The target is a pyridoxamine 5'-phosphate oxidase family protein from Amycolatopsis.

Target sequence: MKPHRPRELTREEALRCLASVRVGRLVYTHQALPAIRPVHHVVDDGEVLIRGHAGSALLPALDTVVAYEADSVSGDDRIGWSVTVTGVARRLDGTDLGERLRQWANGDAGYVIWIHPELVTGFGAAEENGTA

Starting minibinder sequence: MSRAEALRELKRDVRKYRRLIRRVRERGGGLSKIERFRVVRYLRAYIPVLIGEYAFKEGLTYEEALREVEQ

Structure prediction before any mutation:
């Protein structure tokens, strides 16, 4: 079968694709090496919000430049799209969260990692208007 | 460390990860197609992290730092 030819996604298309899934990989520096962790996220008003983990695994990412990547893969190992955002990871907790985010975050550790997407890249077929 | 030294180290690291990306693409070993794609994507995502950290430390925009790396 001929492979699909991906195209570059606009910022809006890429963020829509990112919003259509709930899990991705946070990429950050820990002890001078790349660390990669699967995490849960939502996209809220163009911002990436990552649910914190109990324990210390994500703490080295805070207040550093990170990348966050998600993709879609079909059952035939076809890649629909791939999106990466880059920005500084910041902690949100307590009264900085709205009620919806507090409920979402309360399931694990009670804090959220906020990334403003300073650089957004994406490839593949864009998701239409999101189903969420 | 001086800015010139930091830039030389950044360039060295960026070249290292770019070579690693090429090697994974050409010689993925026992990796599946999806595994190879994801490893390449993760390594590519890390390069902007390195450039961004340099930009932050030196008071540059990302684009300014990228231009220095590519010179």
């Amino acid at each position: 079968m001929k492979p699909h030819r991906p195209r570059e996604l606009t910022r809006e298309e890429a963020l829509r694709c990112l919003a259509s899934v709930r899990v991705g990989r946070l990429v950050y520096t820990h002890q001078a090496l790349p660390a990669i962790r699967p995490v849960h996220h939502v996209v809220d008003d163009g911002e990436v919000l990552i649910r914190g983990h109990a324990g210390s695994a994500l703490l080295p990412a805070l207040d550093t430049v990170v990348a966050y990547e998600a993709d879609s893969v079909s059952g035939d190992d076809r890649i629909g799209w791939s999106v990466t955002v880059t920005g500084v990871a910041r902690r949100l907790d307590g009264t900085d969260l709205g009620e919806r985010l507090r409920q979402w975050a309360n399931g694990d550790a009670g804090y959220v990692i906020w990334i403003h997407p300073e650089l957004v890249t994406g490839f593949g077929a864009a998701e239409e208007n999101g189903t969420a | 460390m001086s800015r010139a030294e930091a830039l030389r180290e950044l360039k060295r690291d960026v070249r290292k990860y770019r070579r690693l990306i090429r090697r994974v693409r050409e010689r993925g070993g026992g990796l599946s197609k999806i595994e190879r794609f994801r490893v390449v994507r993760y390594l590519r995502a890390y390069i902007p992290v390195l450039i961004g950290e340099y930009a932050f430390k030196e008071g540059l925009t990302y684009e300014e730092a990228l231009r220095e790396v590519e010179q």

All structures and outcomes here are computed predictions, and none has been tested by experiment.

## Mutant 1: Glu53→Asn

Glu53, on the binder's second helix, rests against target Val65 and hydrogen-bonds to its backbone. What happens when Glu53→Asn shortens the side chain and removes its charge?

Prediction: Binding is expected to strengthen greatly, and the mutation is carried forward. Asn53 makes the same contacts, so they do not explain the gain. Perhaps a short, neutral amide sits more comfortably beside the target's backbone than a carboxylate does.

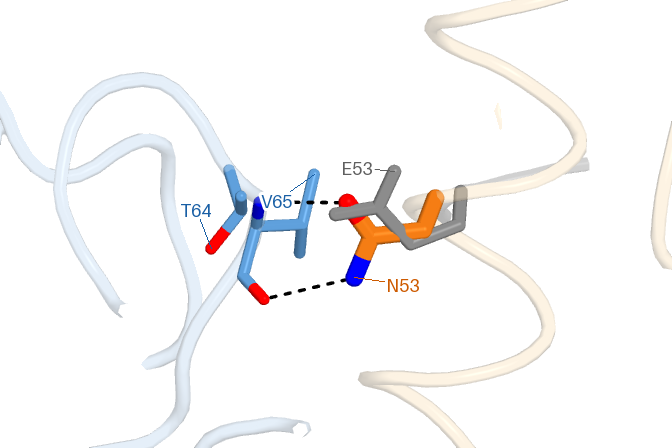
Binder Glu53→Asn, with the old side chain in gray, the new one in orange, and target Thr64 and Val65 in blue. In every panel, a dashed line is a polar contact in that particular model; the text counts only contacts that most of the models share.

## Mutant 2: Tyr46→Asn

Binder Tyr46, on the same helix, lies against target Val27, Thr29 and Pro34 and hydrogen-bonds to Thr29. How does the smaller polar side chain of Tyr46→Asn compare?

Prediction: The mutant ranks far worse than the best design so far, and Tyr46 stays. The binder can no longer be placed reliably on the target. Asparagine probably lacks the bulk and reach to supply tyrosine's combination of packing and hydrogen bonding.

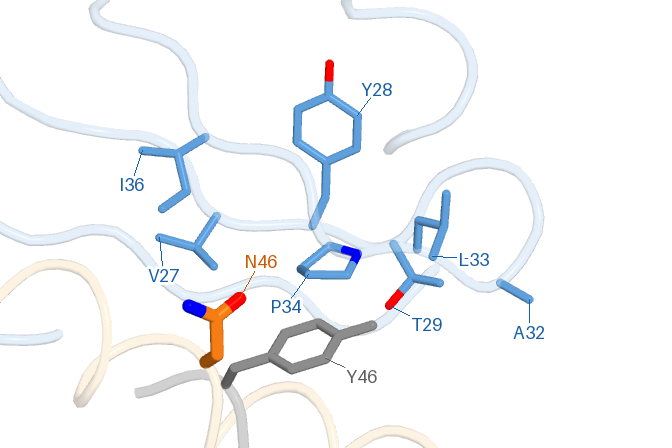
Binder Tyr46→Asn among target Val27, Thr29, Pro34 and their neighbours.

## Mutant 3: Asn53→His

Binder Asn53 touches target Val65 and forms a hydrogen bond with its backbone. What does Asn53→His do by putting a polar ring there?

Prediction: This is a large predicted loss, so asparagine remains. No dependable arrangement of the complex emerges. Since asparagine outranks both glutamate and histidine, the site may prefer a compact hydrogen-bonding group.

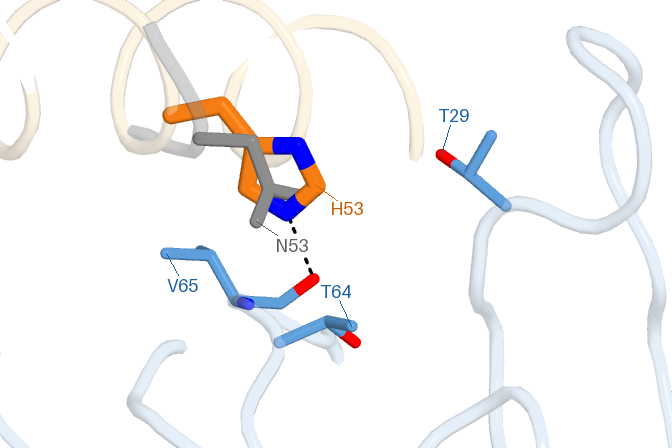
Binder Asn53→His near target Thr29, Thr64 and Val65.

## Mutant 4: Tyr46→Arg

Binder Tyr46 covers target Val27 and Pro34 while hydrogen-bonding to Thr29. How does Tyr46→Arg fare, with its long, positively charged side chain?

Prediction: It is predicted to weaken binding sharply and is dropped. The binder's placement becomes uncertain, leaving no new contacts to interpret. A flexible, charged side chain seems poorly matched to this largely nonpolar patch.

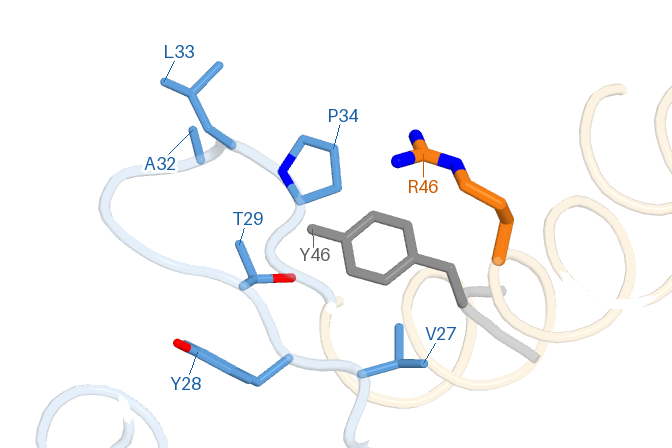
Binder Tyr46→Arg beside target residues including Val27, Thr29 and Pro34.

## Mutant 5: Gly52→Tyr

Gly52, on the binder's second helix, only grazes target Val65. What follows when Gly52→Tyr adds a large aromatic side chain?

Prediction: The design ranks far worse, and glycine is retained. Tyr52 meets target Val65, Thr86, Glu118 and Leu119. Binder Phe37 and Arg41 also gain contact with target Phe123, as does binder Val49 with target Val65. However, binder Asn53 loses its hydrogen bond to the Val65 backbone. The ring may nudge the helix out of position, at a cost the extra packing cannot repay.

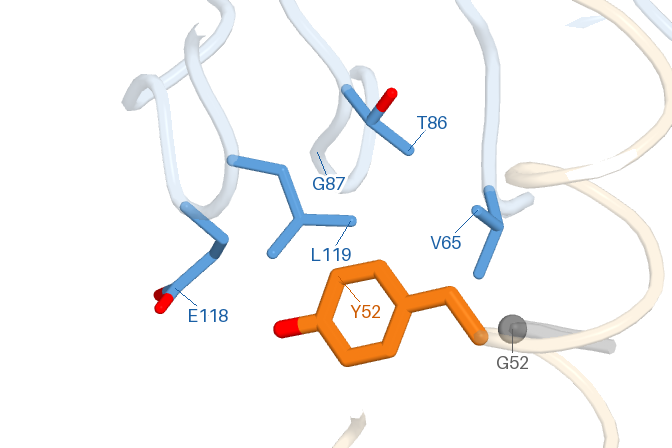
Binder Gly52→Tyr with target Val65, Thr86, Gly87, Glu118 and Leu119.

## Mutant 6: Arg38→Gln

Arg38, on the binder's second helix, forms a salt bridge with target Asp71 but also sits near the positive charge of target Arg25. Which way does the balance tip when Arg38→Gln makes it neutral?

Prediction: It tips toward a predicted loss, and arginine stays. Gln38 finds no lasting partner, and binder Ile34 loses touch with target Val73 and Ile79. The salt bridge apparently outweighs the repulsion and may steady this end of the helix.

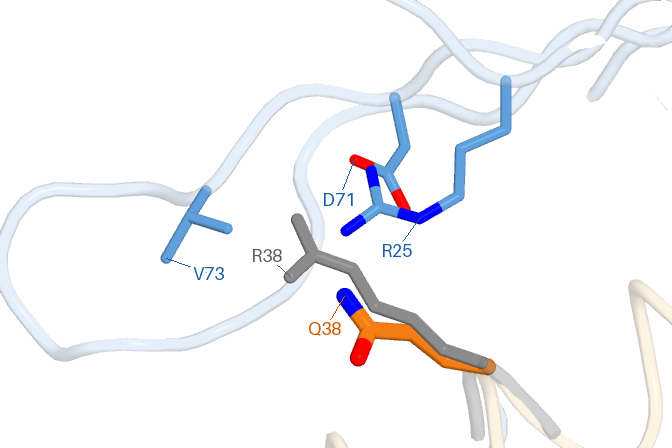
Binder Arg38→Gln with target Arg25, Asp71 and Val73.

## Mutant 7: Tyr46→Phe

Binder Tyr46 combines a hydrogen bond to target Thr29 with packing against Val27, Thr29 and Pro34. What changes if Tyr46→Phe removes just the hydroxyl?

Prediction: Modelled binding weakens greatly, and the mutation is discarded. Of those partners, Phe46 keeps only Pro34. Binder Tyr17 also parts from target Pro34, and binder Ile34 from target Ile79. The hydroxyl likely holds the ring in place, and the asparagine and arginine results suggest that this site needs ring and hydroxyl together.

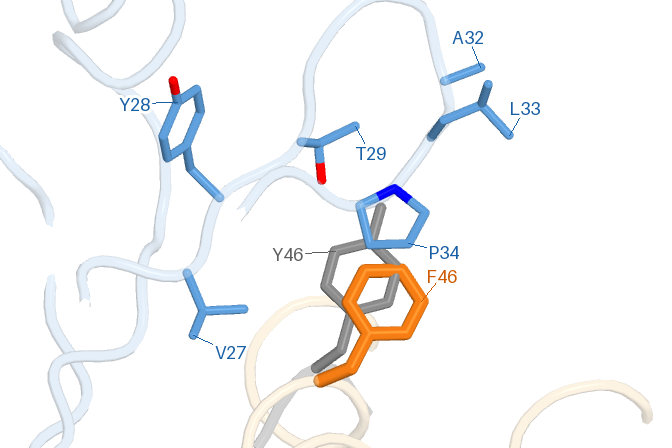
Binder Tyr46→Phe with target Val27, Thr29, Pro34 and nearby residues.

## Mutant 8: Ile34→Phe and Tyr42→Phe

On the binder's second helix, Ile34 nestles against target Val73, Asp77 and Ile79. Binder Tyr42 leans on target Arg25 and Ile36 and hydrogen-bonds to that arginine. What do Ile34→Phe and Tyr42→Phe do together?

Prediction: The pair ranks far worse, and neither is adopted. Phe34 touches only target Val73, while Phe42 leaves target Arg25 and lies against Val27, Pro34, Ala35 and Ile36. Poorer packing at position 34 or the missing hydrogen bond could be responsible, and this mutant alone cannot separate them.

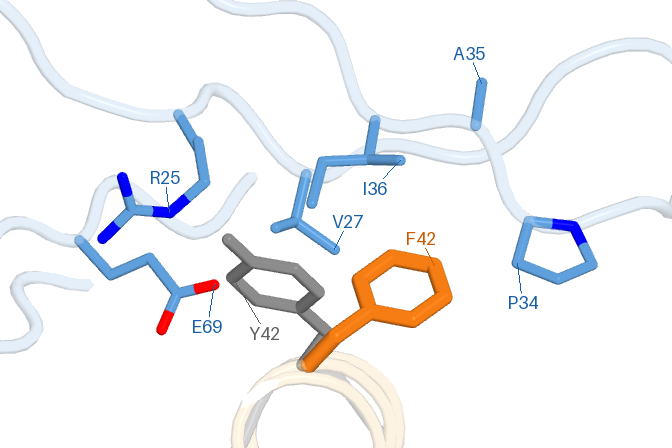
Binder Tyr42→Phe with target Arg25, Val27, Pro34, Ala35, Ile36 and Glu69.

## Mutant 9: Tyr17→Trp

Tyr17 reaches from the binder's first helix to target Pro34. Aromatic rings often stack against proline, so what does the larger ring of Tyr17→Trp bring?

Prediction: It is predicted to weaken binding, and tyrosine is kept. Trp17 still touches Pro34, and binder Tyr42 gains a contact with target Glu69. These contacts do not account for the loss.

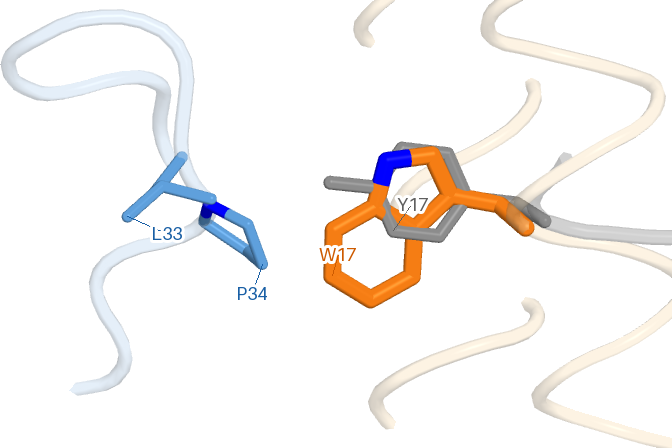
Binder Tyr17→Trp beside target Leu33 and Pro34.

## Mutant 10: Ile34→Phe

The branched side chain of binder Ile34 sits against target Val73, Asp77 and Ile79. What does Ile34→Phe do on its own?

Prediction: The predicted loss is large, so isoleucine stays. Phe34 merely brushes Val73 and misses the other two, suggesting that a flat ring is a poor shape for this spot. This mutation could be enough to explain the result of mutant 8.

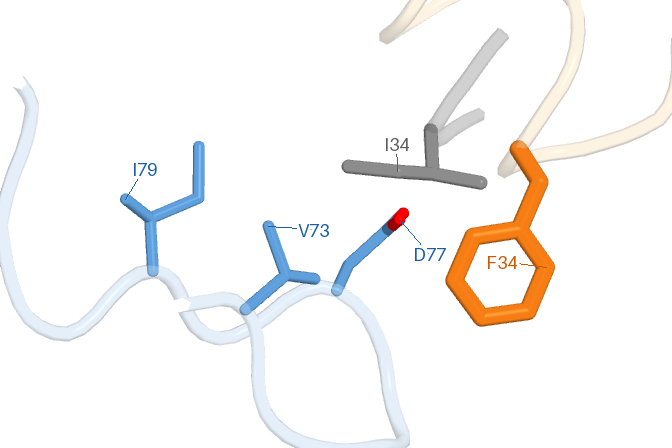
Binder Ile34→Phe with target Val73, Asp77 and Ile79.

## Mutant 11: Leu50→Glu

Leu50, on the binder's second helix, has no consistent contact with the target. Does introducing a negative charge with Leu50→Glu matter?

Prediction: The mutant ranks far worse and is set aside. Its position on the target is unresolved, so contacts offer no explanation. Leucine may support the binder's own fold, or glutamate may bring an unpaired charge too near the nonpolar part of the interface.

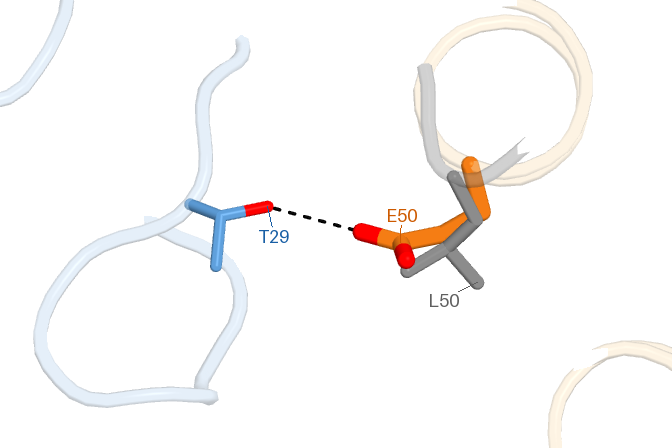
Binder Leu50→Glu with target Thr29.

## Mutant 12: Phe56→Leu

Phe56, late in the binder's second helix, rests on target Val65. What comes of Phe56→Leu, which trades the ring for a smaller, branched side chain?

Prediction: A predicted gain makes this the best design so far. Leu56 touches the same valine, so the contacts leave the reason open. Leucine may fit more neatly there, and it generally favors a helix more than phenylalanine does.

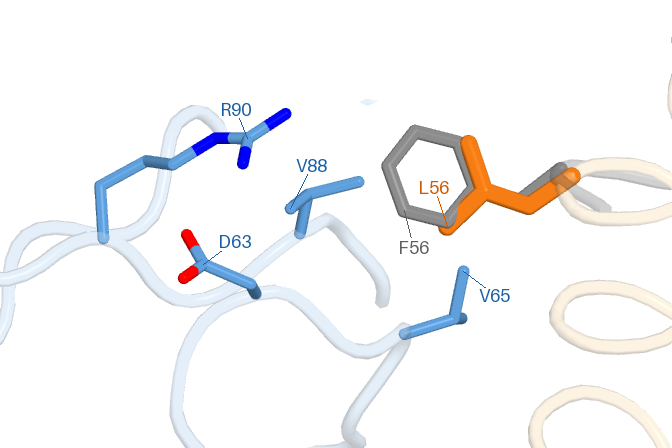
Binder Phe56→Leu with target Asp63, Val65, Val88 and Arg90.

## Mutant 13: Phe37→Tyr and Val49→Asp

Along the binder's second helix, Phe37 contacts target Ile79, and Val49 contacts target Val66 and Ala67. What happens when Phe37→Tyr adds a hydroxyl and Val49→Asp adds a charge?

Prediction: Together they are predicted to weaken binding greatly, and both are dropped. The binder has no reliable placement. Burying aspartate against nonpolar residues is a plausible cause, but neither mutation is tested alone.

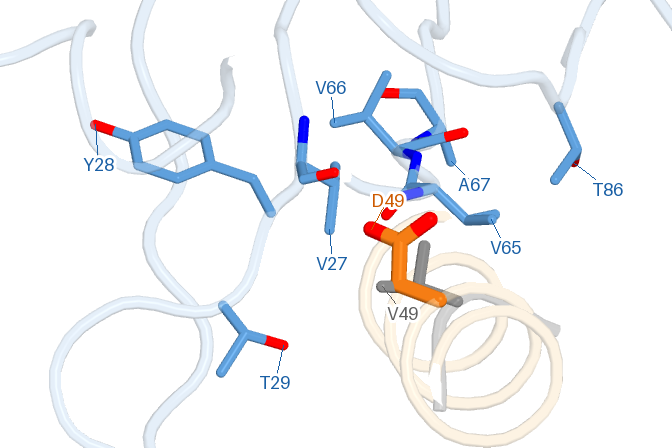
Binder Val49→Asp, overlaid on the earlier design's pose, with target residues including Val27, Val66 and Ala67.

## Mutant 14: Arg44→Gln and Pro48→Lys

In the binder's second helix, Arg44 has no persistent target partner, and Pro48 only skims target Val65 and Thr86. How does the design respond to Arg44→Gln with Pro48→Lys?

Prediction: It ranks better, and both mutations join the best design so far. Gln44 still lacks a partner, but Lys48 hydrogen-bonds to target Thr121. Binder Tyr46 adds contacts with target Tyr28 and Leu33, and binder Val49 with target Val27. Removing a proline may let the helix settle more closely, though the gain cannot be assigned to either mutation alone.

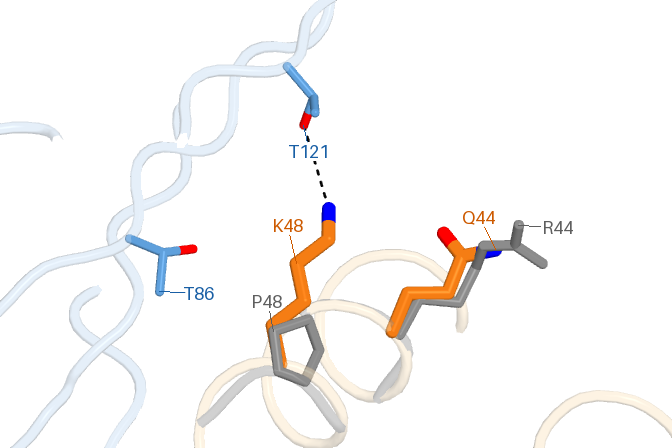
Binder Arg44→Gln and Pro48→Lys with target Thr86 and Thr121.

## Mutant 15: Arg25→Phe

The binder's own Arg25, on its first helix, makes no regular contact with the target. What is the effect of turning it aromatic with Arg25→Phe?

Prediction: The ranking is essentially unchanged, and arginine is kept. Phe25 does not engage the target either, so this position is probably too remote to matter much.

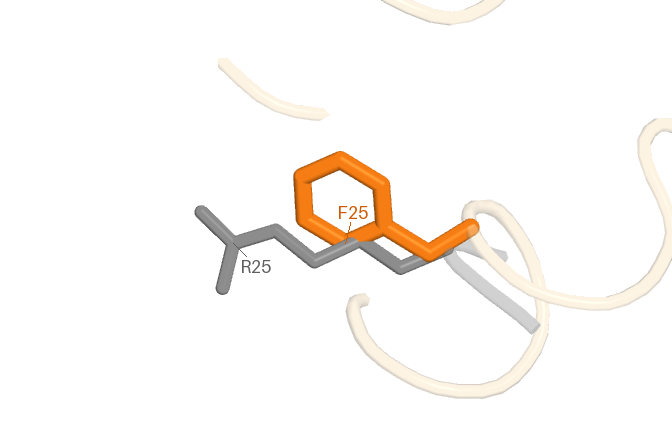
Binder Arg25→Phe, with no target residue near enough to show.

## Mutant 16: Tyr42→Phe

Binder Tyr42 lies against target Arg25 and Ile36 and hydrogen-bonds to the arginine. What does Tyr42→Phe do as a single mutation?

Prediction: Computed binding stays about level, and the mutation is not carried forward. Phe42 contacts target Val27, Pro34 and Ile36. Binder Tyr46 loses target Leu33, and binder Lys48 loses its hydrogen bond to target Thr121. New nonpolar packing may offset these losses, leaving this hydroxyl more dispensable than that of Tyr46.

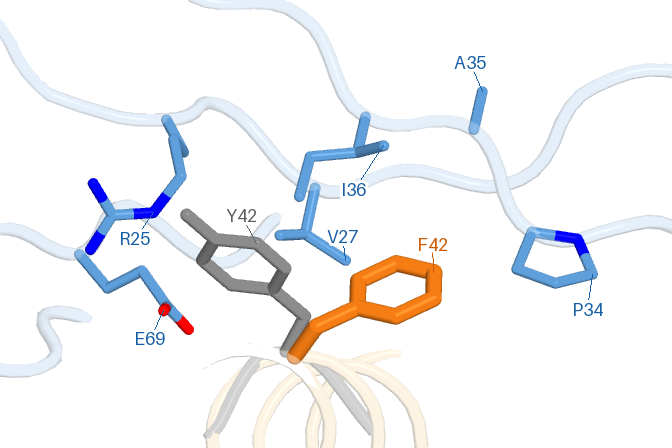
Binder Tyr42→Phe among target residues including Arg25, Val27, Pro34 and Ile36.

## What the target favors

The best design overall is mutant 14, which carries Arg44→Gln, Pro48→Lys, Glu53→Asn and Phe56→Leu. It ranks far better than the start, and its interface is predicted with confidence.

Final sequence: MSRAEALRELKRDVRKYRRLIRRVRERGGGLSKIERFRVVRYLQAYIKVLIGNYALKEGLTYEEALREVEQ

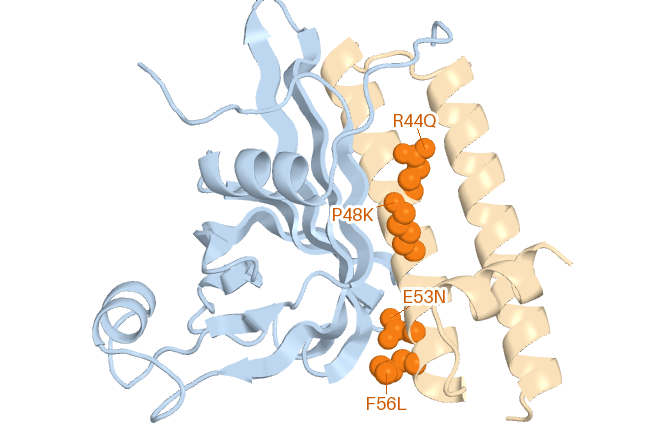
The whole final complex, with the target in pale blue, the binder in pale orange and the side chains changed from the start as orange spheres.

The predictions favor a binder whose second helix lies against the target's strands. At its middle, they favor tyrosine at 46, covering target Val27 and Pro34 while hydrogen-bonding to Thr29. Beside it, the small, nonpolar binder Val49 meets target Val27, Val66 and Ala67.

Toward one end, they favor branched Ile34 against target Val73 and Ile79, and positive Arg38 opposite target Asp71. Binder Phe37 and Arg41 add packing and hydrogen bonds around target Ser82 and Phe123. Toward the other end, compact Asn53 and aliphatic Leu56 suit target Val65. Binder Gln44 and Lys48 are favored as a pair, position 42 accepts tyrosine or phenylalanine, and position 17 prefers tyrosine to tryptophan.

The predictions argue against bulky rings at binder positions 34, 52 and 53, replacing Tyr46, neutralizing Arg38, and placing an acid at 50 or, less certainly, at 49. They seem to reward close fit and well-placed hydrogen bonds more than added bulk.